User: Which surface of the bacterial acyl carrier protein AcpXL does this antibody Fv cover?

Target: MPQPASAQIEEGVIDVLKNVSRRPIEPMLQSDLVADLGFDSLQVLEVIAELEDRFDISIPLNDVPATRTVAQVVAQVAALVEGRSSA

Starting binder: VH: QVQLVQSGAEVKKPGASVKVSCKASGYTFTSKRIHWVRQAPGQGLEWMGWINPRSGNTNYAQKVQGRVTMTADTSTSTAYMDLRSLRSDDTAVYYCARRIGPLYLGVWGQGTTVTVSS VL: DIVMTQTPLSLSVTPGQPASISCKSSQSLRFGDDFSLLYWYLQKPGQPPQLLIYEASNRASGVPDRFSGSGSGTDFTLKISRVEAEDVGIYYCMQRLNRQYTFGQGTKVEIK

In silico complex, binder last:
């Protein structure tokens, strides 16, 4: 069966997190980017920029929580991808 | 080294169109959006929009919506900005730019002067 | 739409004197509790713009420590502790909080 769109988004988010991290990480859906994965502010912004390029989206930062889990990132990316496709 | 190299200066009459090119090198062209920013004589910088070379998707500033078309040719790693129905207040230096790292434009082309005069 | 307002629009500075440039945004540029997504650029004569300051207060690589940024929310300041001849050009603040890139009007700095 083809992989569901949400699973493709989850895989891509995890890839971006691993690529931005300065150290090996094993991101879980419940992992907080800052508290659990150890990202600093620059790395969070780098993740945002890479997600925009990878998923062809524009992330409005005034609506994004500063502290987020991997699951929350996946959900926001999925919503933005769905909104872009509907346009 | 990441570079953006733009086409040469253009002189146009009101009502004509201009197409400025921006050739990218030193990175994977489809991995980053190309932004266009212009600067009228004695004026500040005005963001015009971006194109994603991978998808062809664009986002245009409202001020130029309807008159601008941004395209990309992945086979030549070149982005284009086509501005139609030119007016004298479109006289400006036109820059292409790319993000470095987070959310700022860090690599800029050298600029292309477009003069619109009768 | 976020409006970025710079003051002054021009400065004439004797070499070695300080300079201070204000940037005000029409909406808060905070991202979370600790970040302000405000950027400063310098455009030297005949050159494209180059980044000086990111996230309100962080110097970009290679930028001398005489440049400092401060402020948060809606009010930001760029300071040059001792202006040098190479600092001549136009300084812009910029934001990208709302998907759009918006520059201030620019502040021209000249040597007198």
């Amino acid at each position: 069966m083809p992989q569901p769109a949400s699973a493709q988004i989850e895989e891509g988010v995890i890839d971006v997190l691993k690529n931005v991290s300065r150290r090996p990480i094993e991101p879980m859906l419940q992992s907080d980017l800052v508290a659990d994965l150890g990202f600093d502010s620059l790395q969070v912004l780098e993740v945002i920029a890479e997600l925009e390029d990878r998923f062809d989206i524009s992330i409005p930062l005034n609506d994004v929580p500063a502290t987020r889990t991997v699951a929350q990132v996946v959900a926001q990316v999925a919503a933005l991808v769905e909104g872009r496709s509907s346009a | 080294q990441v570079q953006l190299v733009q086409s040469g200066a253009e002189v146009k009459k009101p009502g004509a169109s201009v197409k400025v090119s921006c050739k990218a090198s030193g990175y994977t062209f489809t991995s980053k959006r190309i932004h266009w920013v212009r600067q009228a004589p004695g004026q500040g910088l005005e963001w015009m929009g971006w194109i994603n070379p991978r998808s062809g998707n664009t986002n245009y500033a409202q001020k130029v919506q309807g008159r601008v078309t941004m395209t990309a040719d992945t086979s030549t790693s070149t982005a284009y900005m086509d501005l139609r129905s030119l007016r004298s207040d479109d006289t400006a230096v036109y820059y292409c730019a790319r993000r470095i790292g987070p959310l700022y434009l860090g690599v800029w082309g050298q600029g292309t002067t477009v003069t619109v005069s009768s | 739409d976020i409006v970025m307002t710079q003051t002054p629009l021009s400065l004439s500075v004797t070499p070695g004197q300080p300079a201070s440039i204000s940037c005000k945004s029409s909406q808060s540029l905070r991202f979370g509790d600790d970040f302000s997504l405000l950027y400063w650029y310098l455009q030297k004569p005949g050159q494209p713009p180059q980044l000086l300051i990111y996230e309100a207060s962080n110097r970009a690589s290679g930028v001398p420590d005489r440049f400092s940024g401060s402020g948060s929310g809606t009010d930001f300041t760029l300071k040059i502790s001792r202006v040098e001849a190479e600092d001549v050009g136009i300084y812009y603040c910029m934001q990208r909080l709302n998907r759009q890139y918006t520059f201030g009007q620019g502040t021209k700095v000249e040597i007198k």

Expert: It covers a largely helical face and an adjoining loop. The target offers a hydrophobic patch around Leu42, Leu45 and Leu61, beside acidic Glu46, Glu50, Glu52, Asp53 and Asp56. Numbering runs sequentially along each chain, without an antibody scheme. Every structure and binding effect here is computed, not measured.

User: For the first trial, heavy-chain P102G and L103Y, which way does binding move?

Expert: Upward: predicted binding improves, making this the current lead. Heavy-chain Leu103 rests on target Leu61, whereas tyrosine also reaches Leu45 and Ala49 and hydrogen-bonds to Glu52. A ring tipped with a hydroxyl plausibly suits this border between greasy and acidic surfaces. Glycine gives up proline's packing but may make room; neither change is tested alone.

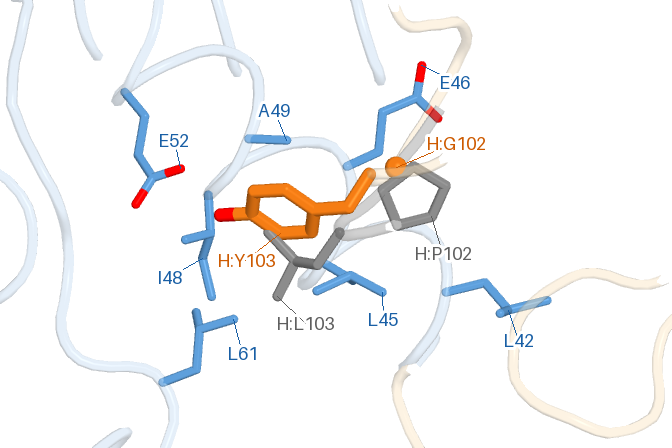
Heavy-chain P102G and L103Y, with old side chains gray, new orange, and target residues including Leu45, Glu52 and Leu61 blue. The close-ups each come from a single predicted structure, whose polar contacts are dashed; some don't hold up in repeat predictions, and the text doesn't count them.

User: My colleague thinks heavy-chain S31Y and R99Q with light-chain E55L bind more poorly than the current lead. Is that true?

Expert: Yes, predicted binding is far weaker. Heavy-chain Arg99 forms salt bridges with target Glu50 and Asp53, while neutral glutamine holds no lasting contact, probably the main cost. Heavy-chain position 31 stays peripheral, and light-chain Leu55 keeps target Leu45 but loses Leu42.

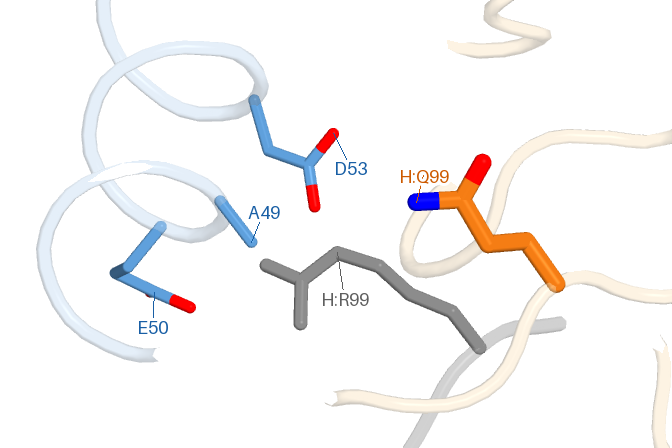
Heavy-chain R99Q beside target Ala49, Glu50 and Asp53.

User: Does the variant with heavy-chain K32R and R33I plus light-chain R99E bind less well?

Expert: Yes, much less well in the prediction. Heavy-chain Arg33 pairs with target Asp53 and Asp56 and hydrogen-bonds to the backbone of Glu52 and Ile57. Isoleucine merely lies against Asp53, which likely explains the drop. The other changed positions keep their partners.

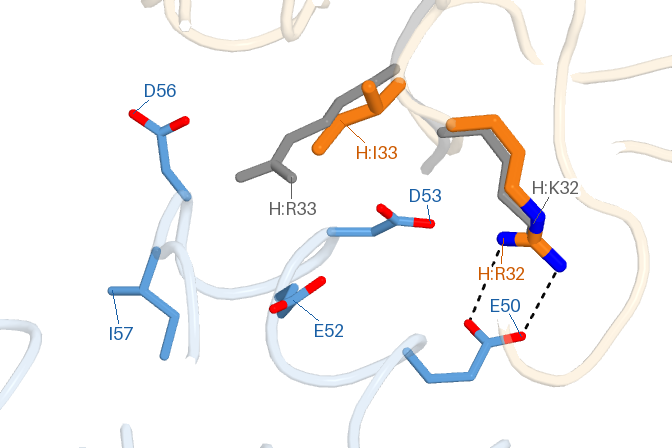
Heavy-chain R33I and K32R near target Glu50, Asp53 and Asp56.

User: Which direction does binding take with heavy-chain K32R and light-chain F31Y and F35L?

Expert: Neither: computed binding is about level, so the current lead stays. Heavy-chain Arg32 loses lysine's salt bridge to target Glu50. Light-chain Tyr31 loses target Ile48, while light-chain Leu35 gains target Leu45, perhaps compensating.

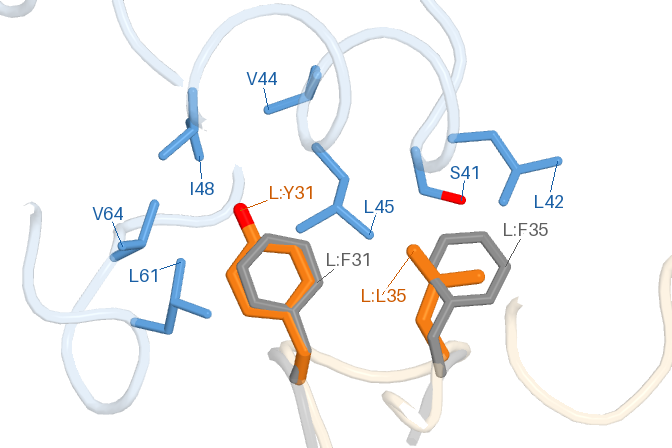
Light-chain F31Y and F35L with target Leu42, Leu45 and Ile48.

User: My colleague expects weaker binding from light-chain F35K and R96N. Do you agree?

Expert: Yes, it is predicted to weaken. Lysine loses phenylalanine's hydrophobic contact with target Leu42, and asparagine loses arginine's salt bridge to target Glu52. Light-chain Arg99 takes over that bridge, apparently without making up the difference.

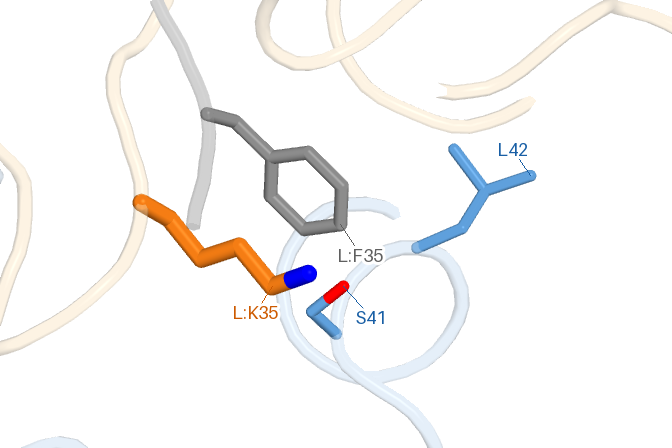
Light-chain F35K beside target Ser41 and Leu42.

User: Does the trial with heavy-chain N57V and G102A plus light-chain F31Y give poorer binding?

Expert: Yes, modelled binding is poorer. Valine cannot keep asparagine's hydrogen bond to target Asp56, and light-chain Tyr31 loses target Val64. Heavy-chain Ala102 meets target Leu45 as heavy-chain Tyr103 leaves it, suggesting competition for space.

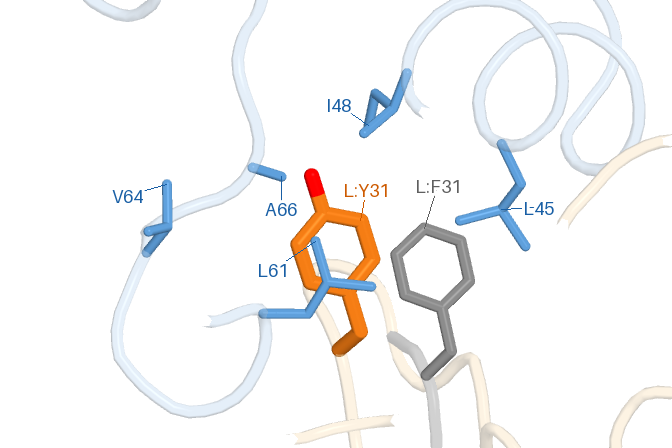
Light-chain F31Y among target Leu45, Ile48, Leu61 and Val64.

User: For heavy-chain N57R and R99Y, which way does binding go?

Expert: Downward: predicted binding deteriorates. Tyrosine hydrogen-bonds to target Asp53 and the Ala49 backbone, but forfeits the salt bridges to Glu50 and Asp53. Heavy-chain Arg57 pairs with target Asp56 yet approaches target Arg84, where repulsion may offset the gain.

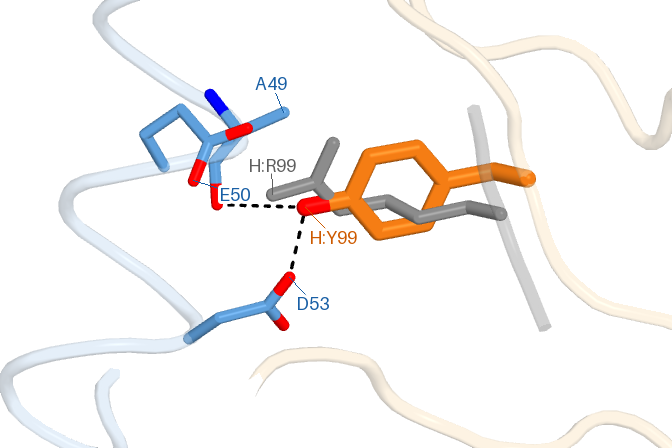
Heavy-chain R99Y with target Ala49, Glu50 and Asp53.

User: Is my colleague right that light-chain F35V, L97F and Y101W weaken binding?

Expert: No, predicted binding is stronger, and this becomes the current lead. Light-chain Phe97 settles against target Leu61, which leucine only grazes, plausibly improving hydrophobic cover. Valine preserves the contacts with target Ser41 and Leu42. Light-chain position 101 stays off the target, so any contribution is probably indirect.

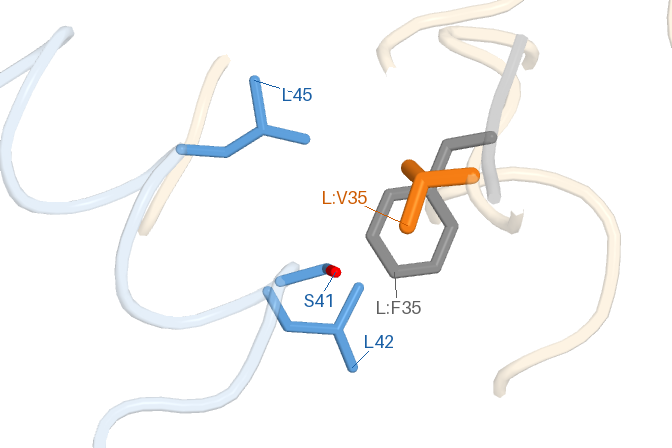
Light-chain F35V near target Ser41, Leu42 and Leu45.

User: Does heavy-chain I100L with light-chain R30M and G32S bind less well than this lead?

Expert: No, about as well by prediction, and the changes are not kept. None of these positions holds the target steadily before or after, which fits the outcome.

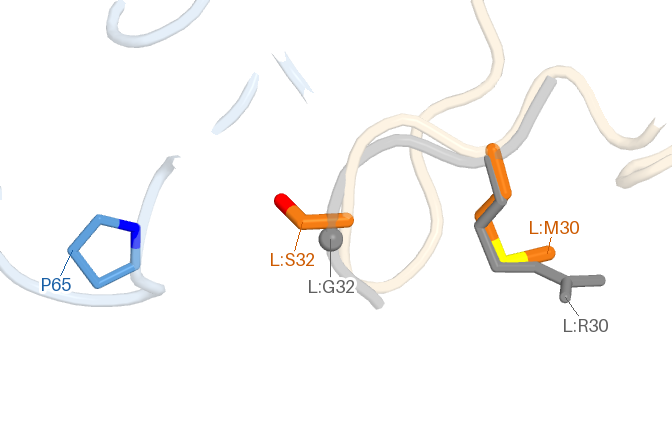
Light-chain G32S and R30M with target Pro65.

User: Where does binding head with heavy-chain G102W and light-chain D34W?

Expert: Sharply downward in the prediction. Heavy-chain Trp102 covers target Leu42, Leu45 and Glu46, but heavy-chain Tyr103 loses Leu45, again suggesting crowding. Light-chain Trp34 trades aspartate's hydrogen bond to target Ser41 for packing. Added bulk need not mean a better fit.

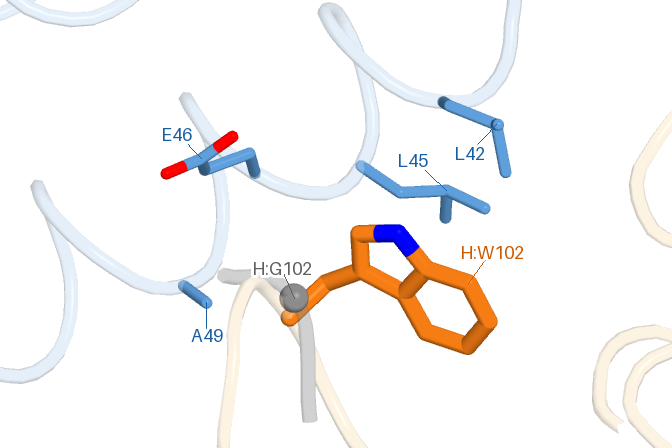
Heavy-chain G102W beside target Leu42, Leu45 and Glu46.

User: My colleague suspects that heavy-chain R33Q with light-chain D34A and Y54N binds more poorly. Does it?

Expert: Yes, far more poorly as modelled. Glutamine only brushes target Asp53, losing arginine's salt bridges and backbone hydrogen bonds, likely the chief damage. Alanine also drops the hydrogen bond to target Ser41, while light-chain position 54 remains marginal.

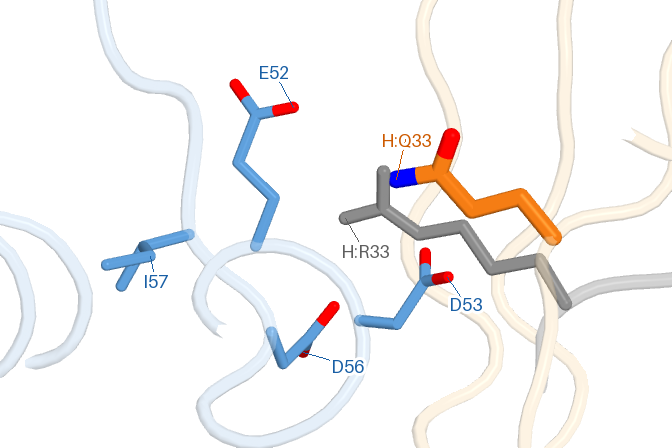
Heavy-chain R33Q with target Glu52, Asp53, Asp56 and Ile57.

User: Do heavy-chain R99H and G102K with light-chain L37Y reduce binding?

Expert: Yes, the predicted loss is large, and no reliable bound arrangement emerges to explain it. In the current lead, heavy-chain Arg99 pairs with target acids and light-chain Leu37 sits against target Leu45 and Leu61. Lost charge pairing and crowding are only guesses.

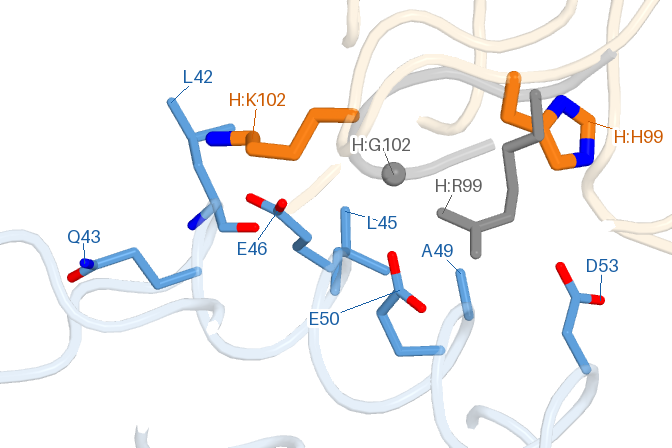
Heavy-chain R99H and G102K, overlaid on the current lead's pose, near target Glu46, Glu50 and Asp53.

User: For heavy-chain R99Y with light-chain D34L, what is the direction?

Expert: Downward: computed binding deteriorates greatly. Tyrosine hardly reaches target Asp53, so arginine's salt bridges go unreplaced. Leucine touches target Ser41 but lacks aspartate's hydrogen bond. Both losses may matter.

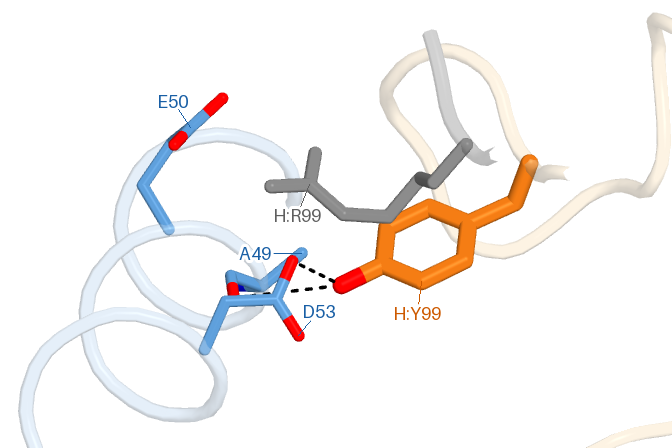
Heavy-chain R99Y near target Ala49, Glu50 and Asp53.

User: Do heavy-chain R54Q and G101E weaken binding, as my colleague believes?

Expert: Yes, predicted binding falls. Both positions only skim the target before and after, so their contacts explain little. Removing a positive charge and adding a negative one near target Glu46 may suit this acidic face poorly.

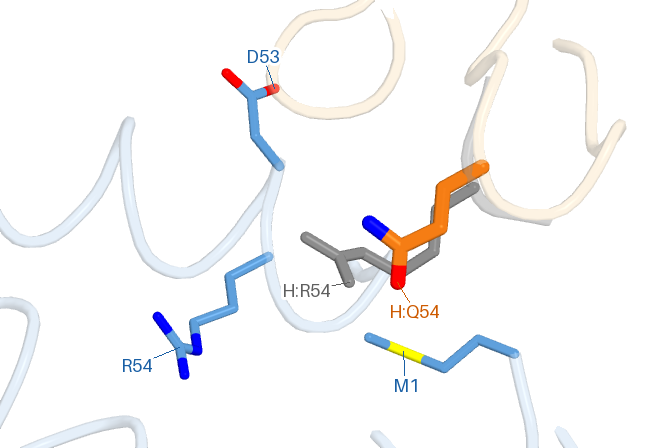
Heavy-chain R54Q beside target Met1, Asp53 and Arg54.

User: Does heavy-chain Y104A with light-chain G32S and R99E bind less well?

Expert: No, it is predicted to bind better and becomes the current lead. Light-chain Ser32 hydrogen-bonds to target Ser41, where glycine has no stable contact. Light-chain Glu99 hydrogen-bonds to target Ser58, which arginine simply leans on. Heavy-chain position 104 stays off the target. The new bonds may help, but both light-chain changes appear without them in earlier trials, so context seems to matter.

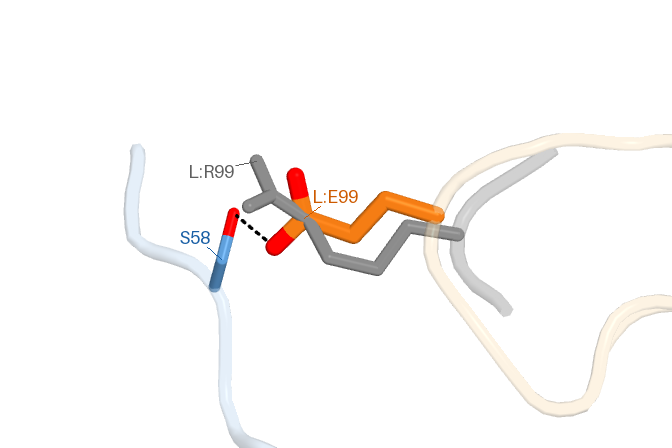
Light-chain R99E beside target Ser58.

User: Which design is best overall, and what does this target want?

Expert: The current lead, whose predicted binding is far better than the start's, with a confidently modelled interface. It carries heavy-chain P102G, L103Y and Y104A, and light-chain G32S, F35V, L97F, R99E and Y101W.

Final binder: VH: QVQLVQSGAEVKKPGASVKVSCKASGYTFTSKRIHWVRQAPGQGLEWMGWINPRSGNTNYAQKVQGRVTMTADTSTSTAYMDLRSLRSDDTAVYYCARRIGGYALGVWGQGTTVTVSS VL: DIVMTQTPLSLSVTPGQPASISCKSSQSLRFSDDVSLLYWYLQKPGQPPQLLIYEASNRASGVPDRFSGSGSGTDFTLKISRVEAEDVGIYYCMQRFNEQWTFGQGTKVEIK

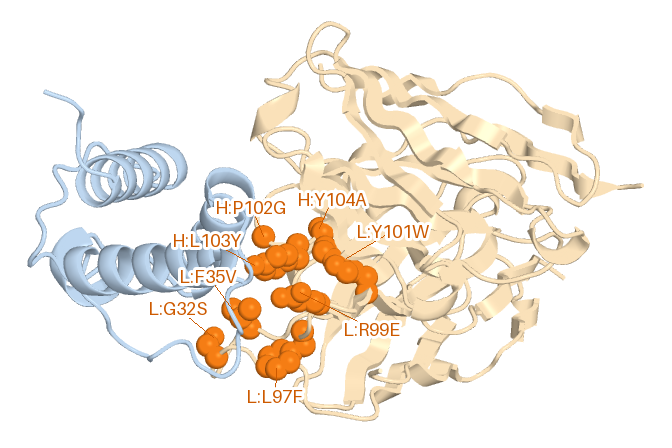
The final complex, with the target pale blue, the binder pale orange and changed side chains as orange spheres.

The predictions favor positive charge against the target's acids, especially heavy-chain Arg33 and Arg99, supported by heavy-chain Lys32 and light-chain Arg96. Heavy-chain Asn52, Ser55 and Asn57 supply compact hydrogen-bond partners for target Asp56. The hydrophobic patch suits nonpolar light-chain Phe31, Val35, Leu37 and Phe97, with heavy-chain Tyr103 spanning the border beside a tiny Gly102. Polar partners suit target Ser41 and Ser58.

They disfavor replacing either key heavy-chain arginine, enlarging heavy-chain Gly102, or putting negative charge beside the acidic stretch. Because every trial combines changes, each single-position preference remains an inference.